The target is a TusA family sulfurtransferase from a Thorarchaeota archaeon.

Target sequence: MTEEQPVESLDCVGLYCPQPLFQTKQAIESIGPGEILEVLADDPAAEEDIKRFVRRVGHTFISATRLSDGTMRILIKRKEN

Starting antibody Fv, numbered sequentially along each chain: VH: EVQLQQSGPELVKPGASVKMSCKASGYNFAIFNIHWVKQKPGQGLEWIGYIQLFNDGEKYNEKFKGKATLTSDKSSSTAYMELSSLTSEDSAVYYCARSITLKYWGQGTLVTVSA VL: DIVMTQSPATLSVTPGDRVSLSCRASQSVDNNLHWYRQKSHESPRLLIKYASTLESGIPSRFSGSGSGSDFTLSINSVEPEDVGVYYCQNDESLPLTFGSGTKLEIK

Predicted complex (target, then binder):
Amino acid sequence: MTEEQPVESLDCVGLYCPQPLFQTKQAIESIGPGEILEVLADDPAAEEDIKRFVRRVGHTFISATRLSDGTMRILIKRKEN
Amino acid sequence: EVQLQQSGPELVKPGASVKMSCKASGYNFAIFNIHWVKQKPGQGLEWIGYIQLFNDGEKYNEKFKGKATLTSDKSSSTAYMELSSLTSEDSAVYYCARSITLKYWGQGTLVTVSA
Amino acid sequence: DIVMTQSPATLSVTPGDRVSLSCRASQSVDNNLHWYRQKSHESPRLLIKYASTLESGIPSRFSGSGSGSDFTLSINSVEPEDVGVYYCQNDESLPLTFGSGTKLEIK
């Protein structure tokens, strides 16, 4: 339920390393604690870069799902303050 | 605090064009989409489209293609909408909004098209 | 385009009444359905996101239910400040579409 309810969506389709990660870092600061950010990306490096960042900072990596058009839909949750 | 401040009301003649603005503050403007919504007096809401500020993309409701043009200026954190070939059907309040759940709304820009 | 149909068009109530507002989609929107209230001369305000999740700062007397194509906004005890027009909005596919609204009035 909560994992499927992002409050913001960051469209990184067509962007390559390191842009998806850089923009995820900025975007997650634009949502409230405990809220979910969706990141759409097609760069193969994006999922692992974002997962590593989330782990290091203490945010929550919820899921990465490949959509029918090949886009990776990544959900992350901002840590509590 | 996220804020969207829209430009003031416009009184314009049929056939003219009008360009209105939506200035964002309280977040990094370049990351998120800005949506535009039309509301005729006493009526419901119509989605016009959005501009993707990160990759400069635009999506339009087919009904508004050719009527509305969405642009932005990242250096001033401002999104713009231009309406062309105005008729009385374009008289409405126009809102900008941010977030995929449209949580943050500007105060609206009233456009009145009068002969 | 997904057509959102709201009923009733107008609902006149007494403070304290329990009310339910209906929203139906012309095709499934799963839970990608949001509810807004617009008070006179104000911008719309998000009340319920994803059919049933209460937005932060919205009183607990508001609740949402449903999935797929049939949705309900409920107010368990209407207060005078709840007067306004309530809109449901499809977020499943573009174009984003709104219902025609339900106007809530106090008798």
């Amino acid at each position: 339920m909560t994992e499927e309810q992002p409050v913001e969506s960051l469209d990184c389709v067509g962007l390559y390393c390191p842009q998806p990660l850089f923009q995820t870092k900025q975007a997650i600061e634009s949502i409230g604690p405990g809220e979910i950010l969706e990141v759409l990306a097609d760069d193969p490096a994006a999922e692992e870069d974002i997962k590593r960042f989330v782990r290091r900072v203490g945010h929550t990596f919820i899921s990465a799902t490949r959509l029918s058009d090949g886009t990776m839909r990544i959900l992350i949750k901002r840590k509590e303050n | 605090e996220v804020q969207l401040q829209q430009s003031g009301p416009e009184l314009v003649k049929p056939g003219a064009s009008v360009k209105m603005s939506c200035k964002a503050s309280g977040y990094n403007f370049a990351i998120f989409n800005i949506h535009w919504v039309k509301q005729k007096p006493g009526q419901g809401l119509e989605w016009i489209g959005y501009i993707q500020l990160f990759n400069d993309g635009e999506k339009y409701n087919e009904k508004f293609k050719g009527k509305a043009t969405l642009t932005s200026d990242k250096s001033s954190s401002t999104a713009y909408m231009e309406l062309s070939s105005l008729t009385s059907e374009d008289s409405a309040v126009y809102y900008c909004a941010r977030s995929i759940t449209l949580k943050y709304w500007g105060q609206g820009t009233l456009v009145t098209v009068s002969a | 385009d997904i057509v959102m149909t709201q009923s009733p068009a107008t609902l006149s109530v007494t403070p304290g009444d329990r009310v339910s507002l209906s929203c139906r989609a012309s095709q499934s929107v799963d839970n990608n359905l949001h509810w807004y209230r617009q008070k006179s001369h104000e911008s719309p305000r998000l009340l319920i996101k994803y059919a049933s999740t209460l937005e932060s700062g919205i009183p607990s007397r508001f609740s949402g239910s449903g999935s797929g194509s049939d949705f309900t906004l409920s107010i368990n005890s209407v207060e005078p400040e709840d007067v306004g027009v309530y809109y449901c909005q499809n977020d499943e596919s573009l174009p984003l579409t709104f219902g025609s609204g339900t106007k809530l009035e106090i008798k």

All structures and changes in binding described here come from prediction, not measurement.

## Heavy 98 and light 50

What happens with heavy R98H and light Y50I? Predicted affinity falls. Heavy R98, in CDR-H3, forms a salt bridge with target E8, while light Y50, in CDR-L2, rests against target Q5 and P6 and hydrogen-bonds to the P6 backbone. The candidate cannot be placed reliably on the target, so its contacts are unknown.

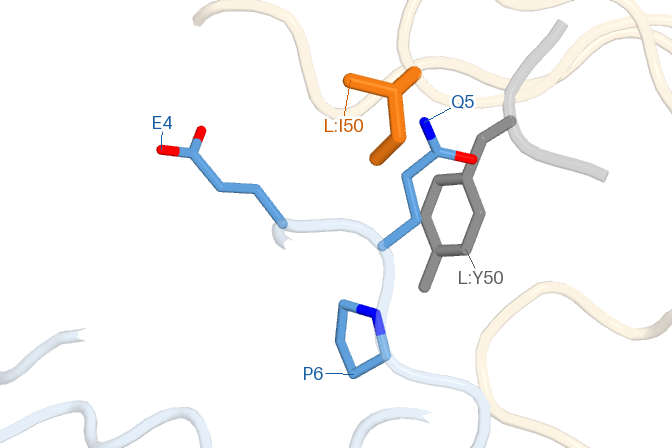
Light Y50I near target E4, Q5 and P6, with the old side chain gray, the new one orange and the target blue. Each close-up shows one of several predicted models, with close polar atoms joined by dashes; only those that persist from model to model count as bonds in the text.

## Heavy 55

Does heavy N55K, in CDR-H2, make a difference? Predicted affinity rises sharply. Asparagine only grazes target D11. Lysine forms a salt bridge with it, hydrogen-bonds to the backbone of target D11 and V13, and lies against L15. Its length and positive charge probably outweigh the loss of heavy Q52's hydrogen bond to D11. This candidate becomes the baseline.

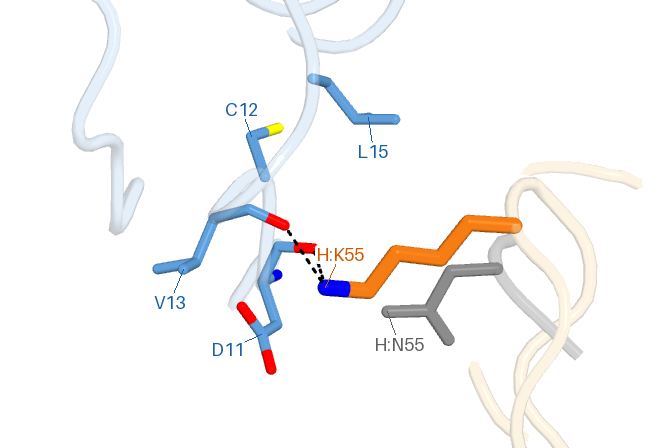
Heavy N55K with target D11, C12, V13 and L15.

## Heavy 100 to 102

How does CDR-H3 take heavy I100L, T101I and L102F? The combination is predicted to be very harmful. Leucine keeps isoleucine's packing along target P6 to S9, but its backbone hydrogen bond moves from V7 to E8, and heavy S99 loses its bond to V7. The other substitutions add no firm contact, so the loop may simply sit less well.

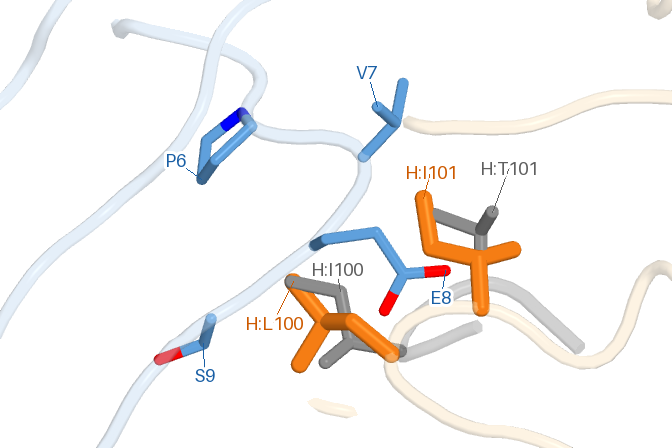
Heavy I100L and T101I with target P6 to S9.

## Heavy 27 and 101

What about heavy Y27R with heavy T101A? This candidate scores far below the baseline. In CDR-H1, arginine merely brushes target E29 and S30, while alanine gives up threonine's faint contact with target P6 and V7. Such marginal contacts do not explain so large a drop.

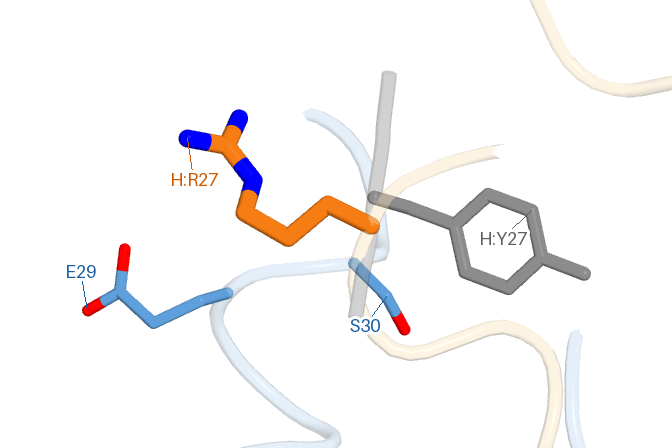
Heavy Y27R with target E29 and S30.

## Heavy 31 and 103, light 53

Are heavy I31V, heavy K103N and light T53S tolerated? Together they are predicted to be strongly deleterious. Valine still touches target Q26 and A27, and serine keeps the hydrogen bond to target Q5. Asparagine, however, loses lysine's salt bridge with target E35, and heavy I100 loses its backbone bond to target V7. The missing charge is a plausible cause, though it is not tested alone.

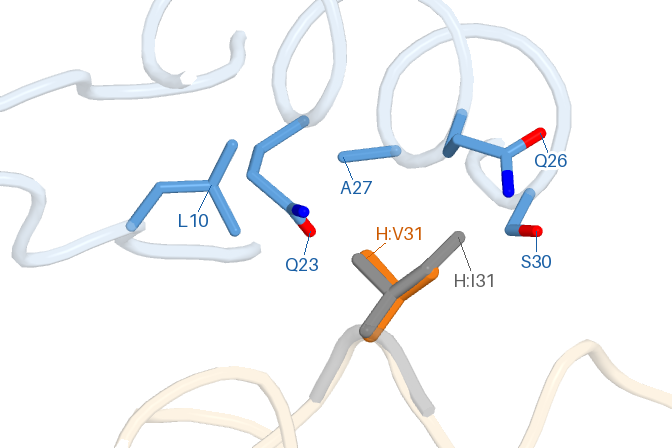
Heavy I31V with target L10, Q23, Q26, A27 and S30.

## Heavy 31 and 54

And if heavy I31V comes with heavy F54L? The pair is predicted to be beneficial. Valine keeps target A27 but releases Q26. Leucine, in CDR-H2, keeps target L10 and Q23 but releases D11, C12 and L15. Meanwhile, heavy Q52 regains its hydrogen bond to target D11, and the heavy N28 backbone bonds to target S30. Smaller hydrophobic side chains may let these polar neighbors settle. Both substitutions join the baseline.

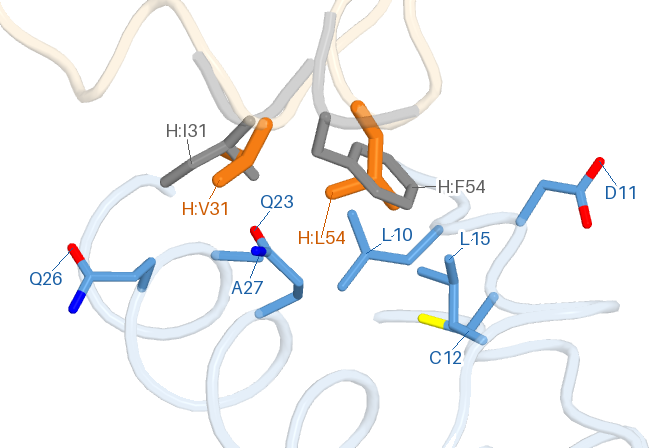
Heavy F54L and I31V with target residues including L10, Q23 and A27.

## Heavy 100 and 101

What do heavy I100L and T101L do? Predicted affinity falls steeply. Heavy L101 now presses on target V7, but heavy S99 loses its hydrogen bonds to target V7 and E8, and the backbone bond from heavy 100 again shifts to E8. The added packing seems to come at the expense of the loop's alignment.

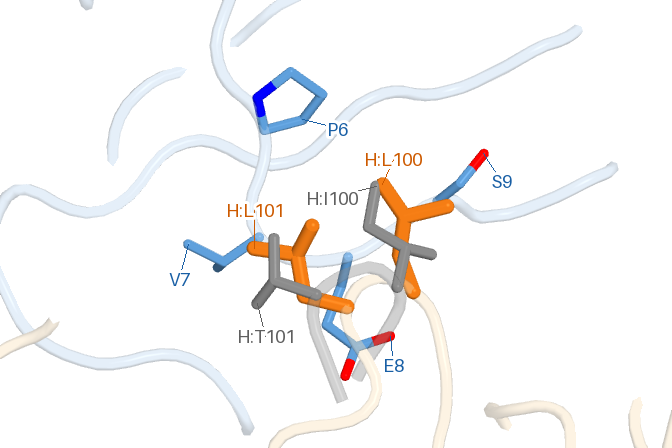
Heavy I100L and T101L with target P6 to S9.

## Heavy 101

How does heavy T101L fare alone? It is predicted to be very harmful. Again leucine packs against target V7, and again heavy S99 loses its bonds to V7 and E8. This substitution is therefore enough to do the damage. Since the alanine and isoleucine candidates also fare badly, threonine's particular shape and hydroxyl may support the loop.

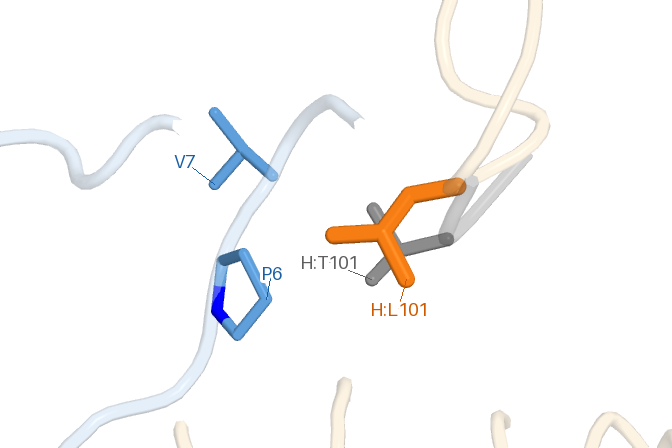
Heavy T101L with target P6 and V7.

## Heavy 28 and 101, light 52

Does adding heavy N28S and light S52T to heavy T101L change the picture? The candidate still scores far below the baseline. The shorter heavy S28 keeps the backbone bond to target S30 but loses asparagine's bond to Q26, and light 52 stays off the target. CDR-H3 loses backbone bonds to target V7 and E8, so T101L could account for the result.

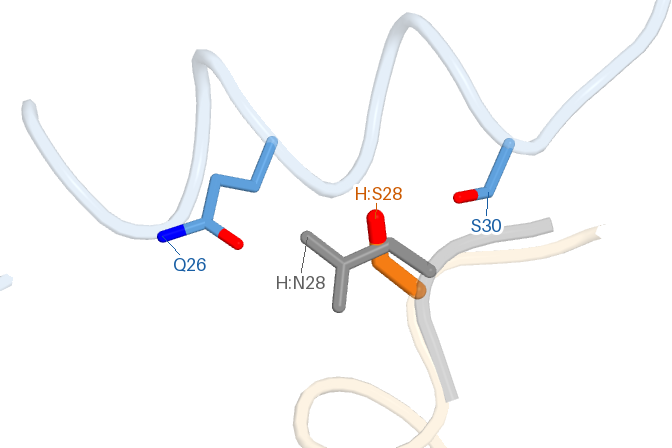
Heavy N28S with target Q26 and S30.

## Heavy 99 and 100, light 52

What of heavy S99G, heavy I100L and light S52T? The set is predicted to be neutral. Glycine lacks serine's side-chain bond to target V7 but keeps the backbone bond to E8. Leucine packs less on V7 yet retains its backbone bond there, and light T52 makes no lasting contact. Preserved backbone pairing may explain the tolerance. The baseline stays.

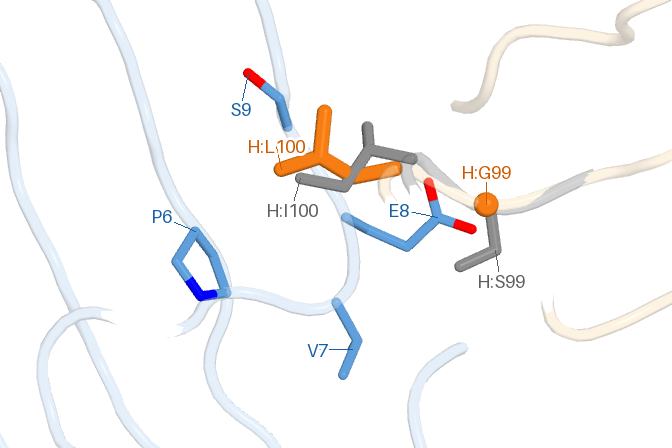
Heavy I100L and S99G with target P6 to S9.

## Heavy 52

Does heavy Q52R, in CDR-H2, help or hurt? Predicted affinity falls, although a salt bridge with target D11 replaces glutamine's hydrogen bond. Heavy K55 already pairs with D11 in the baseline, so another long, positive side chain may crowd the site or compete for that charge.

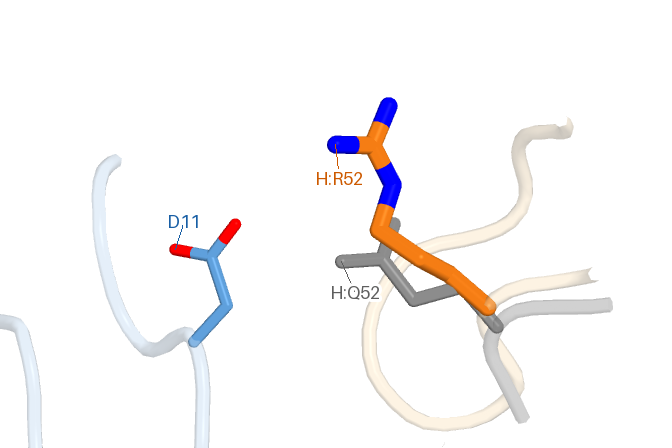
Heavy Q52R with target D11.

## Heavy 98 and 101, light 50

Where do heavy R98H, heavy T101D and light Y50R lead? They are predicted to be severely deleterious. No dependable bound structure emerges. The substitutions remove the arginine that holds target E8 and the S30 backbone, the tyrosine against target P6, and the sensitive threonine, so the blame cannot be divided.

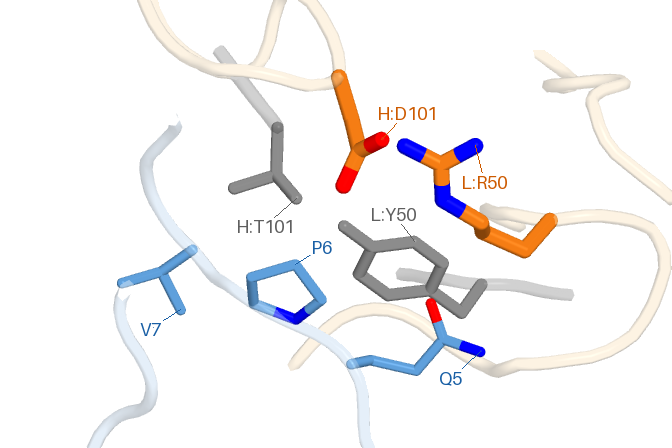
Light Y50R and heavy T101D with target Q5, P6 and V7.

## Heavy 27 and 54

How do heavy Y27R and L54D compare with the baseline? They score far below it. Arginine makes no steady contact, and aspartate abandons target L10 and only skims Q23. Heavy N28 and R98 also lose their bonds to target S30. A negative charge probably suits this hydrophobic spot near target D11 poorly, but Y27R may contribute too.

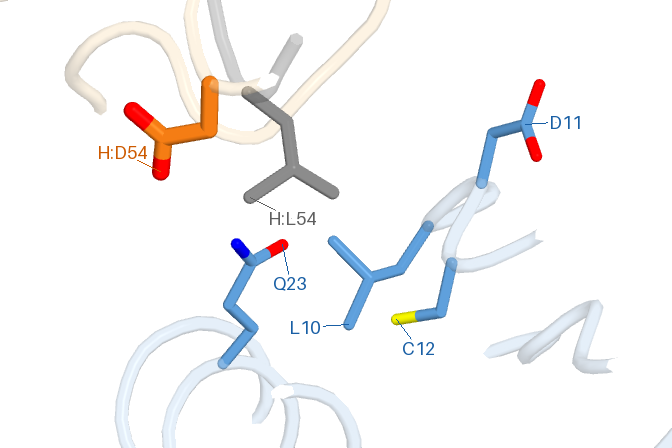
Heavy L54D with target L10, D11, C12 and Q23.

## Heavy 99 and 100, light 91

What if heavy S99G and I100L come with light D91G? This combination is predicted to be helpful. Heavy G99 keeps the backbone bond to target E8, heavy L100 covers P6 to S9 while pairing with the V7 backbone, and heavy F32 gains target L37. Light 91, in CDR-L3, has no steady contact before or after. The same heavy pair is neutral alongside light S52T, hinting at an indirect light-chain effect, perhaps from removing negative charge opposite an acidic target. All three substitutions enter the baseline.

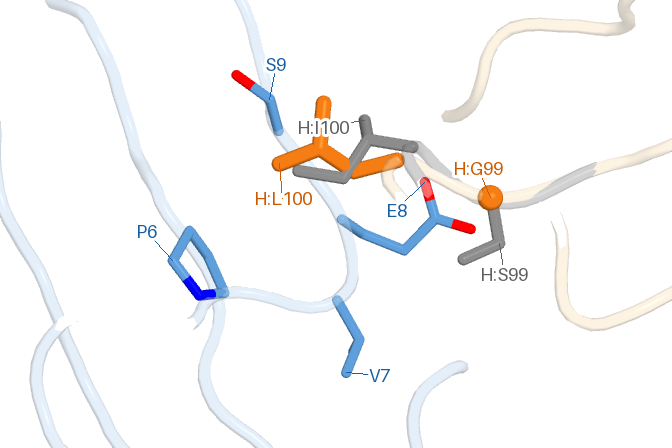
Heavy I100L and S99G with target P6 to S9.

## Light 50

What does light Y50K do by itself? Predicted affinity falls a long way. Lysine still touches target Q5, but loses both the packing on P6 and the hydrogen bond to its backbone. Relief of a like-charge contact between light E55 and target E35 does not compensate. Aromatic rings pack well against proline, which may also explain why the isoleucine and arginine candidates struggle.

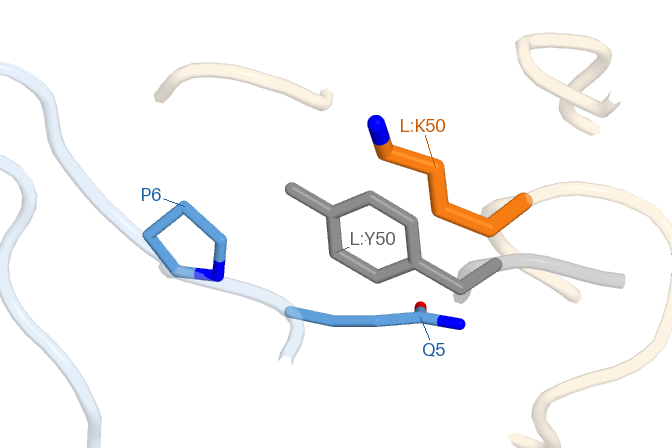
Light Y50K with target Q5 and P6.

## Heavy 30

Does heavy A30V, in CDR-H1, matter? It is predicted to be harmless, with no real gain. Neither side chain makes lasting contact with the target, so the added bulk probably has nothing to act on. The baseline is unchanged.

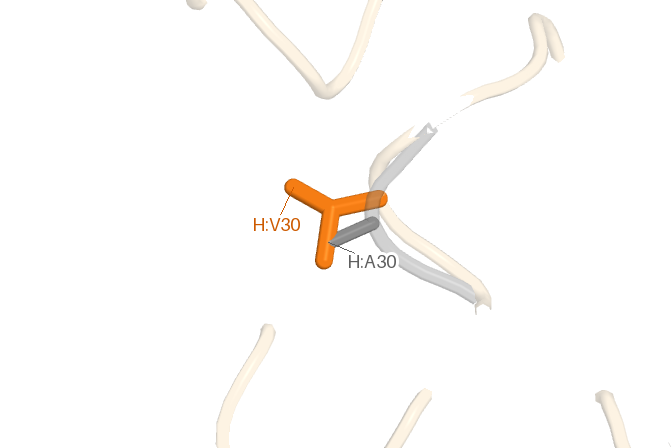
Heavy A30V, with no target residue close enough to draw.

## What the target asks for

The best design carries heavy I31V, F54L, N55K, S99G and I100L with light D91G, and its predicted affinity is far above that of the start.

Its sequence: VH: EVQLQQSGPELVKPGASVKMSCKASGYNFAVFNIHWVKQKPGQGLEWIGYIQLLKDGEKYNEKFKGKATLTSDKSSSTAYMELSSLTSEDSAVYYCARGLTLKYWGQGTLVTVSA VL: DIVMTQSPATLSVTPGDRVSLSCRASQSVDNNLHWYRQKSHESPRLLIKYASTLESGIPSRFSGSGSGSDFTLSINSVEPEDVGVYYCQNGESLPLTFGSGTKLEIK

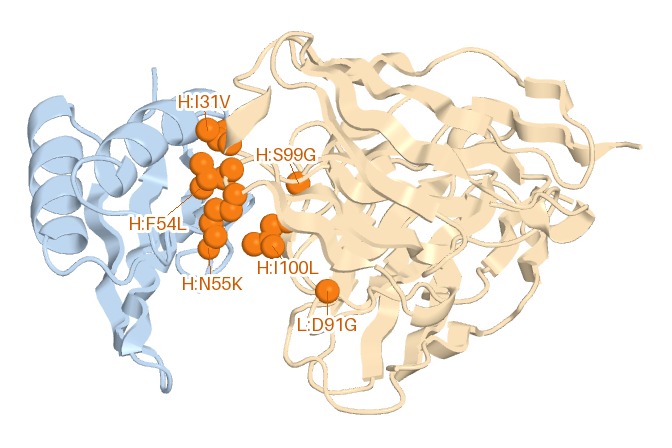
The final complex, with the target pale blue, the binder pale orange and the changed side chains as orange spheres.

The predictions favor positive side chains facing the target's acids: lysine at heavy 55 for D11, the clearest single gain, and, on less direct evidence, heavy R98 for E8 and heavy K103 for E35. They favor tyrosine at light 50 against target P6, and a CDR-H3 whose backbone pairs with target V7 and E8, with leucine or isoleucine at heavy 100 and threonine at 101.

Hydrophobic heavy V31, F32 and L54 cover the surface around target L10 and A27, while heavy N28, heavy Q52 and light T53 supply hydrogen bonds to target Q26, D11 and Q5, respectively.

The predictions argue against arginine at heavy 52, replacing heavy T101 or light Y50, and, less certainly, charges at heavy 27 or 54. An added contact is not expected to help if it disturbs those already holding the interface.